Biochemist: The target is a polymerase/histidinol phosphatase N-terminal domain-containing protein from Anaerolineae.

Target sequence: MKDNSRTIKAEFHCHTVCSPDSSNQLRPLIHTAHERGLSRLAITDHNKIGCALKAKEIDPELIVVGEEILTTGGELLAYYLSEEIPARLSPMETIERLKKQGAFIAVPHPFDIRRHGWKMDVLLEILPHVDALEVFNARCLRGGLNDRALAFAQEKGMRMQAGSDAHSLVELGLAMVELPAFDNPDELRAALEAGQISGRLLSPWDHLKASASIAFGKVISRK

Starting binder: DDDDDDDDDDELDELLDALRYQYYYLRESFEAVIFWLREELKKTKSKKKIKLIRKLIKFLKKLFSKPQKQYYKEYRAIKRRKEKRR

This is the structural model for those sequences.
Amino acid sequence: MKDNSRTIKAEFHCHTVCSPDSSNQLRPLIHTAHERGLSRLAITDHNKIGCALKAKEIDPELIVVGEEILTTGGELLAYYLSEEIPARLSPMETIERLKKQGAFIAVPHPFDIRRHGWKMDVLLEILPHVDALEVFNARCLRGGLNDRALAFAQEKGMRMQAGSDAHSLVELGLAMVELPAFDNPDELRAALEAGQISGRLLSPWDHLKASASIAFGKVISRK
Amino acid sequence: DDDDDDDDDDELDELLDALRYQYYYLRESFEAVIFWLREELKKTKSKKKIKLIRKLIKFLKKLFSKPQKQYYKEYRAIKRRKEKRR
Repeated sequence: MKDNSRTIKAEFHCHTVCSPDSSNQLRPLIHTAHERGLSRLAITDHNKIGCALKAKEIDPELIVVGEEILTTGGELLAYYLSEEIPARLSPMETIERLKKQGAFIAVPHPFDIRRHGWKMDVLLEILPHVDALEVFNARCLRGGLNDRALAFAQEKGMRMQAGSDAHSLVELGLAMVELPAFDNPDELRAALEAGQISGRLLSPWDHLKASASIAFGKVISRK
Repeated sequence: DDDDDDDDDDELDELLDALRYQYYYLRESFEAVIFWLREELKKTKSKKKIKLIRKLIKFLKKLFSKPQKQYYKEYRAIKRRKEKRR
């Protein structure tokens, strides 16, 4: 029986080298997560779970197998997957396949249209079928996008989470949720009810350094 | 025939998605820095500092122009390959 008076720190949104826009190697990522006091780390690569599965083998207690999934309506985050979901399915087909696996479903950066956020009418259609909204994304640097997401989640009574959306190691843990320990989707749903979000943004210069390093580094393949 | 076409289309879509993710990350970063610099211009009264900030904005736009041109070149190439498949 878990002690609900004790909390852990969790990161719910990060990428690895399995994402075309990230440089994070698995063992350095895991090491950094421990250095920053994370007890859970969801790996949510673009449309892939292979690196999450490998990381889970390396550190089964830390890693939650996840995916950031591109649908025809916007992006979804999912946790506790056993089967990868392909890109470009409809929102409801994606959700259906995720529910068949018992996965936890969240909506990342919902109003960041330039990064596959959601038009309001489609977002309202899927809202009854998802578990949480990302109300703080550490890459939402402009436009009050995080404030808008927070206000919307509060208005709709949705569970709230946060993520760094880390594509480099310096970004990992910029956003965290402090919450009771969890080991499965149902426990995560319950734990988020008591979650406390913290987050900060990188300076625009540090953000540019990270993106330029990835764009011109060896992880951008000629293959 | 249809199986080969479907596989090629999926592969081109994956390539397009990867290209977009890489470009969007870089574009967003340049735009954020340029926006921040423009906000500094509104606050700054020093002619020397204004000149330096404007020079830096021009430099960043020039630096971004090459990967931007490369992105659109590759994007159009993928789109043409998809259209010819029809």

All structures and binding effects discussed here are predicted, not measured.

Is the first candidate, A18N/Y25S, bad news for binding?

Structural biologist: No, good news: predicted binding rises, and both substitutions carry forward. Binder Y25 lies against target R139, H167, H207, S211 and I214 and hydrogen-bonds to E171. Serine trades all that for a hydrogen bond to R139. Binder position 18 touches target P20 either way. A small polar group may suit position 25, though either substitution could be responsible.

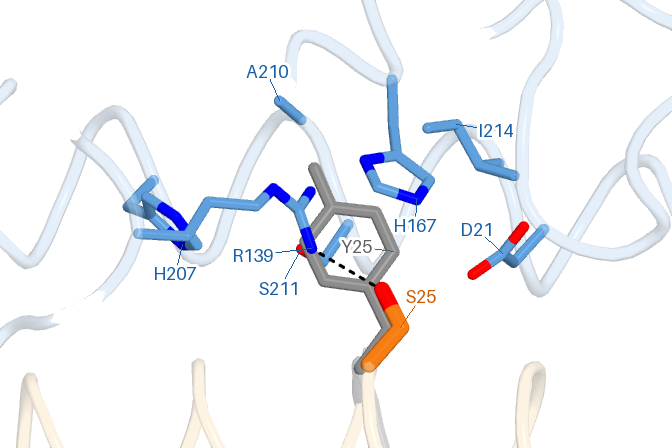
Y25S near target R139, H167 and H207, with the old side chain gray, the new one orange and target residues blue. Here and below, any dashes link polar atoms that lie close in one sampled model; only those that persist from model to model count as bonds in the text.

Biochemist: What is the impact of D13G/Y21T on binding strength?

Structural biologist: Predicted strength decreases. Glycine gives up the contact with target R88 and may loosen the helix. Threonine still meets target P20 and H46, but loses tyrosine's contact with H116 and hydrogen bond to E75.

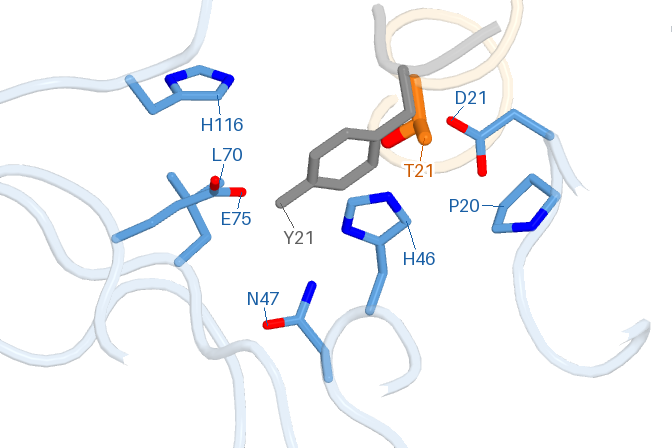
Y21T beside target P20, H46, E75 and H116.

Biochemist: R20Y/Y21E/E28Y/Q70F: good idea or bad idea?

Structural biologist: Bad idea; modelled binding drops sharply. Binder E21 brings negative charge near target D21 and E75, while binder Y28 forfeits salt bridges to target R114 and R142. New contacts from binder Y20 to target H116 and binder F70 to target V219 apparently cannot compensate.

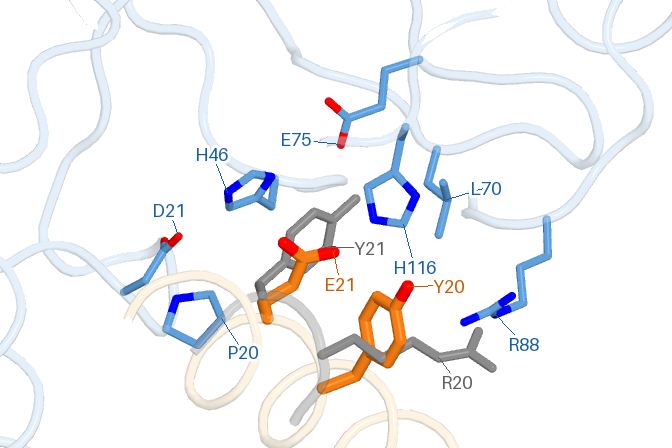
Y21E and R20Y among target D21, E75, R88 and H116.

Biochemist: Which binds more tightly, D17W/K73D or the best design so far?

Structural biologist: The best design so far, by prediction. Tryptophan rests against target L70 and R88 but cannot keep aspartate's salt bridge to R88. Binder Y21 also exchanges its hydrogen bond to target E75 for one to N47. Binder position 73 makes no lasting contact either way.

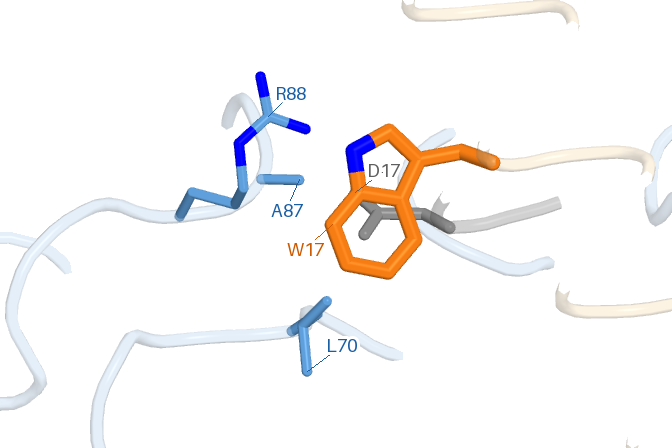
D17W beside target L70, A87 and R88.

Biochemist: Does Y21D/E28D leave affinity intact?

Structural biologist: No, predicted affinity drops steeply. Aspartate at binder position 21 loses the ring's packing and hydrogen bond, and probably repels the target's own D21. The shorter acid at binder position 28 loses its salt bridges to target R114 and R142.

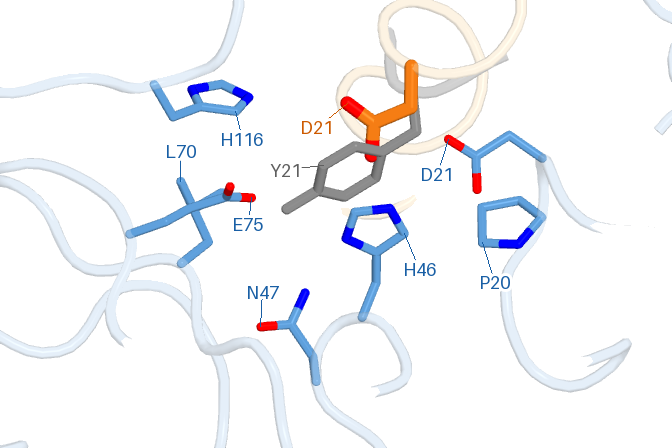
Y21D near target D21, H46 and E75.

Biochemist: What happens to binding with R20K/L26A/L60N/K73E?

Structural biologist: It is predicted to deteriorate. Alanine loses binder L26's packing against target S211 and A215, and binder K20 keeps a positive charge near target R88. Binder positions 60 and 73 make little or no contact. The whole binder also shifts, making blame hard to assign.

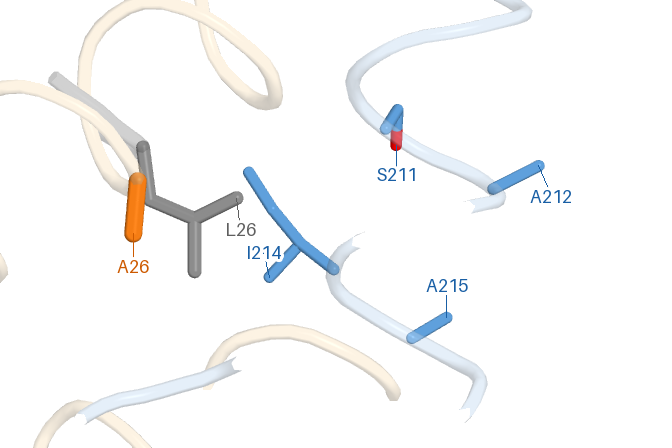
L26A beside target S211, I214 and A215.

Biochemist: Is L26A/E28D bad news for binding?

Structural biologist: Yes, computed binding suffers. Binder A26 only grazes target A215, and binder D28 lacks the salt bridges to target R114 and R142. Both side chains seem too short for their former partners.

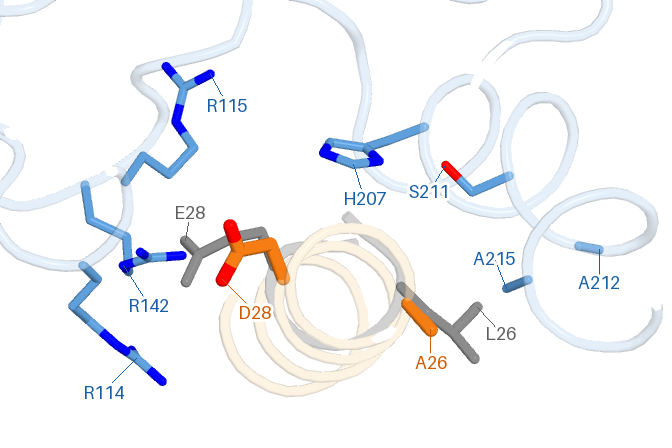
E28D and L26A with target R114, R142, S211 and A215.

Biochemist: How does Y21W/S25P affect binding strength?

Structural biologist: Predicted strength decreases greatly. Tryptophan still contacts target P20 and H46 but loses the hydrogen bond to E75. Proline removes the hydrogen bond to target R139 and probably strains the binder's first helix.

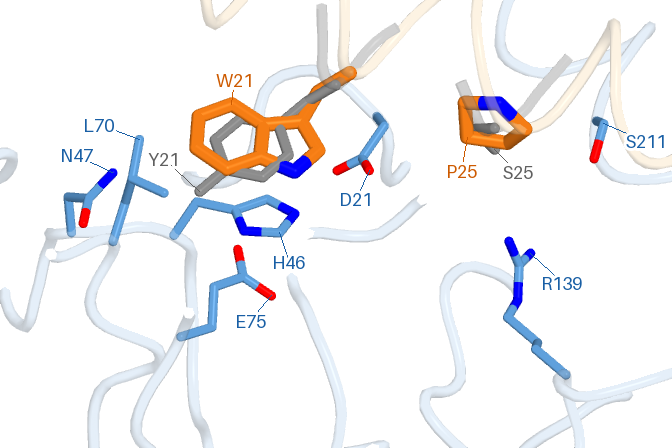
Y21W and S25P among target H46, E75 and R139.

Biochemist: Is D17W/E74F a good idea or a bad one?

Structural biologist: A bad one; expected binding drops a long way. The salt bridge to target R88 and binder Y21's hydrogen bond to target E75 disappear again. Binder position 74 stays off the interface, so the contacts don't explain why this fares worse than D17W/K73D.

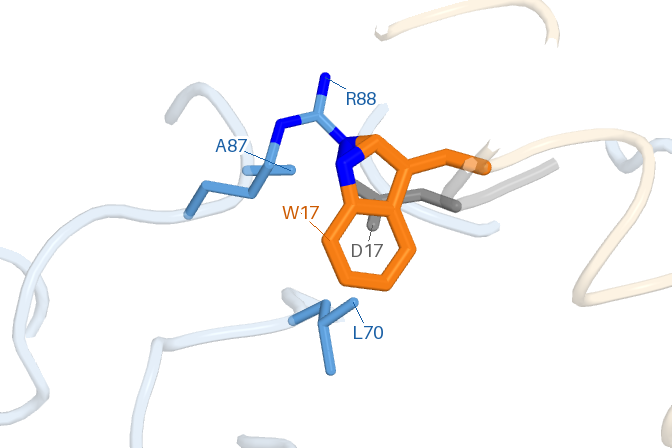
D17W with target L70, A87 and R88.

Biochemist: Compare S25D/S29G/F35M/R54K with the best design so far, still A18N/Y25S. Which binds more tightly?

Structural biologist: The new candidate is predicted to, so all four substitutions stay. Binder D25 turns the hydrogen bond with target R139 into a salt bridge and hydrogen-bonds to S211, plausibly outweighing its closeness to target D21.

Glycine gives up binder S29's hydrogen bonds to target H207 and S211, but may let the helix settle closer, since binder A32 now meets target P204 and H207. Binder M35 reaches target L141 and R142, where phenylalanine had no steady partner, while binder position 54 stays uninvolved. No single substitution can claim the gain.

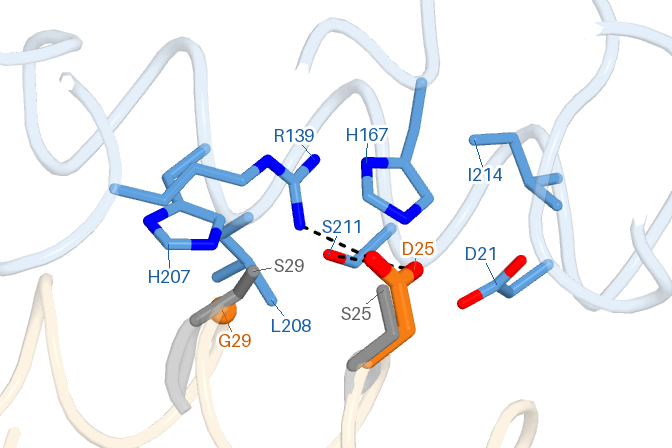
S25D and S29G near target D21, R139, H207 and S211.

Biochemist: Does W36F/L60Y leave the affinity of that design intact?

Structural biologist: Yes, predicted affinity is about the same, and the pair is not adopted. Phenylalanine covers target P204 and W205 as tryptophan does. Binder Y60 adds packing against target W205 and L208, without evident net benefit.

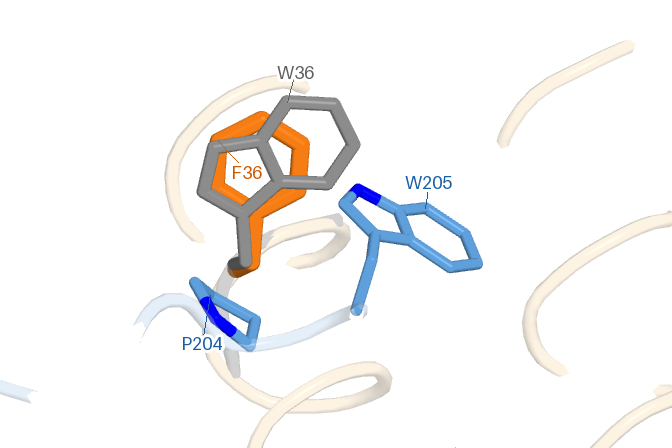
W36F against target P204 and W205.

Biochemist: What happens when the binder carries Y21L/D25R/E28L/V33Y?

Structural biologist: Modelled binding deteriorates badly. Binder R25 gains a salt bridge to target E171 but puts positive charge beside R139. The leucines lose the hydrogen bond to target E75 and the salt bridges to R114 and R142. Binder Y33 keeps valine's partners, so disrupted polar pairing seems the likelier cause.

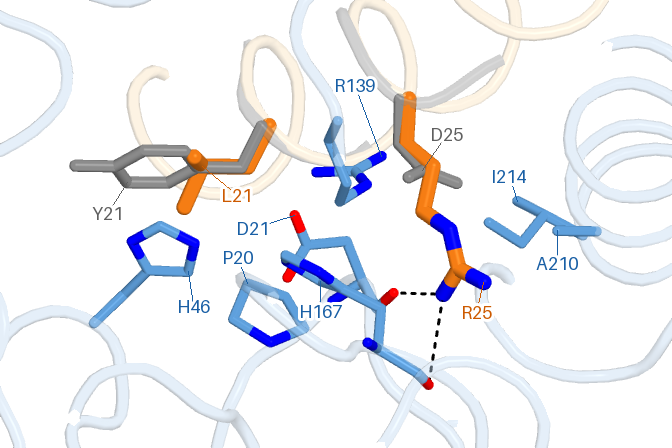
D25R and Y21L among target P20, D21, H46 and R139.

Biochemist: Does Y21H/G29A spell trouble for binding?

Structural biologist: Yes, predicted binding suffers. Histidine hydrogen-bonds to target H46 and E75 but loses contact with P20 and H116, suggesting that reaching E75 is not enough. Alanine meets target H207 and L208 yet may push the helix outward, as binder D25 loses its backbone hydrogen bond to target S211.

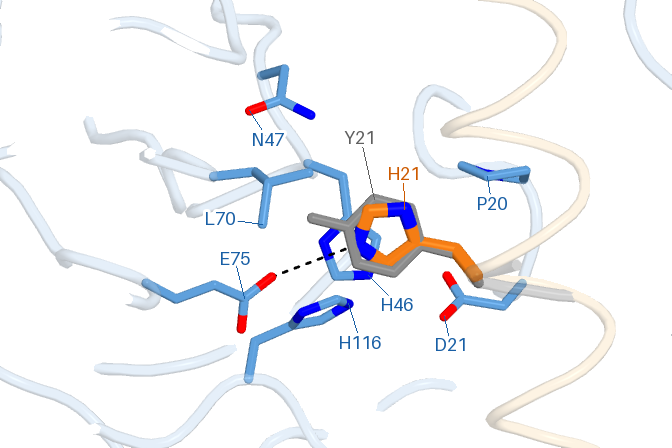
Y21H beside target P20, H46, E75 and H116.

Biochemist: What does E28D/E31L do to binding strength?

Structural biologist: Predicted strength increases, and both substitutions carry forward. The two binder glutamates give up salt bridges to target R114 and R142, and their replacements both settle against target L141. Leucine against leucine may be worth more than exposed ion pairs. E28D also appears in two losing candidates, so its value may depend on its neighbours, or E31L may supply the gain.

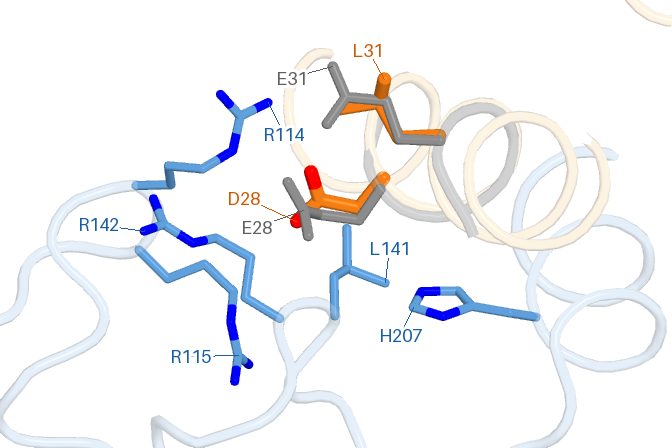
E28D and E31L near target R114, L141 and R142.

Biochemist: D13S/D25F/L26Q/V33M: good or bad for binding?

Structural biologist: Bad; computed binding drops. Binder F25 fits against target H167, A210 and I214, among others, but sacrifices the salt bridge to R139. Binder S13 lets go of target R88, and binder Q26 keeps target A215 but loses S211. Binder M33 retains valine's contacts.

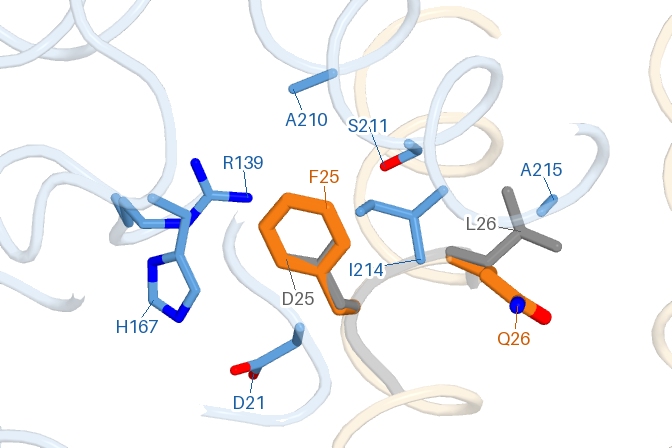
D25F and L26Q with target R139, H167, S211 and A215.

Biochemist: Between Q22F/D25H and the best design so far, which is the tighter binder?

Structural biologist: The best design so far, by a wide predicted margin. Phenylalanine only brushes the surface, losing binder Q22's hydrogen bonds to target R222 and the P20 backbone. Histidine hydrogen-bonds to target R139 and S211 but lacks aspartate's negative charge.

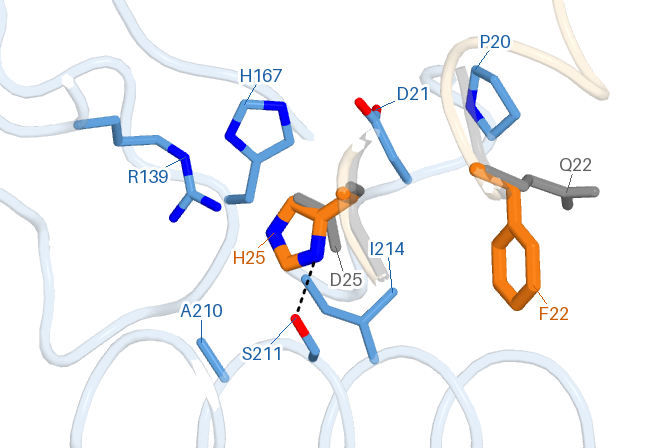
D25H and Q22F near target P20, R139 and S211.

Biochemist: Is affinity preserved with D1G/E39D?

Structural biologist: Yes, predicted affinity is essentially unchanged, and neither substitution is kept. Binder position 1 lies in a loop and 39 in the first helix, and neither holds on to the target before or after.

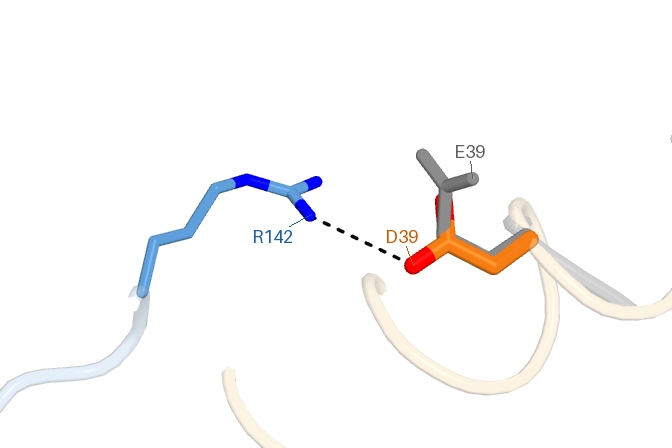
E39D with target R142.

Biochemist: Which design is best overall?

Structural biologist: The one carrying A18N/Y25D/E28D/S29G/E31L/F35M/R54K. It is predicted to bind far better than the start, with a confidently modelled interface.

Final sequence: DDDDDDDDDDELDELLDNLRYQYYDLRDGFLAVIMWLREELKKTKSKKKIKLIKKLIKFLKKLFSKPQKQYYKEYRAIKRRKEKRR

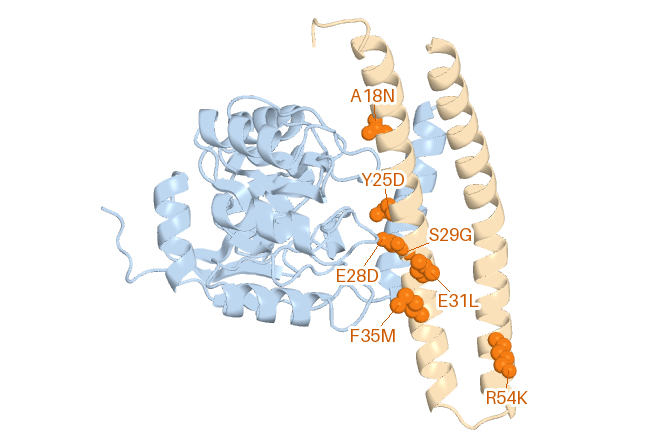
The final complex, with the target pale blue, the binder pale orange and side chains that differ from the start as orange spheres.

Biochemist: What does this target want from a binder?

Structural biologist: The predictions favor one helix carrying polar anchors followed by a nonpolar stretch, though each preference is inferred from grouped substitutions. The binder's anchors are an acid at 17 for target R88, tyrosine at 21 for target P20, H46 and E75, glutamine at 22 for target P20 and R222, and aspartate at 25 for target R139 and S211.

Further along the binder, they favor leucine at 26 against target S211 and A215, glycine at 29, and nonpolar side chains at 31 and 35 around target L141, with aspartate acceptable at 28 in that setting. Binder F30, V33 and an aromatic residue at 36 cover the target's P204, W205 and L208 patch.

They disfavor replacing binder Y21, notably with an acid, putting a bulky residue, positive charge or proline at 25, trimming 26 to alanine, and trading the polar anchors at 17 or 22 for aromatic bulk.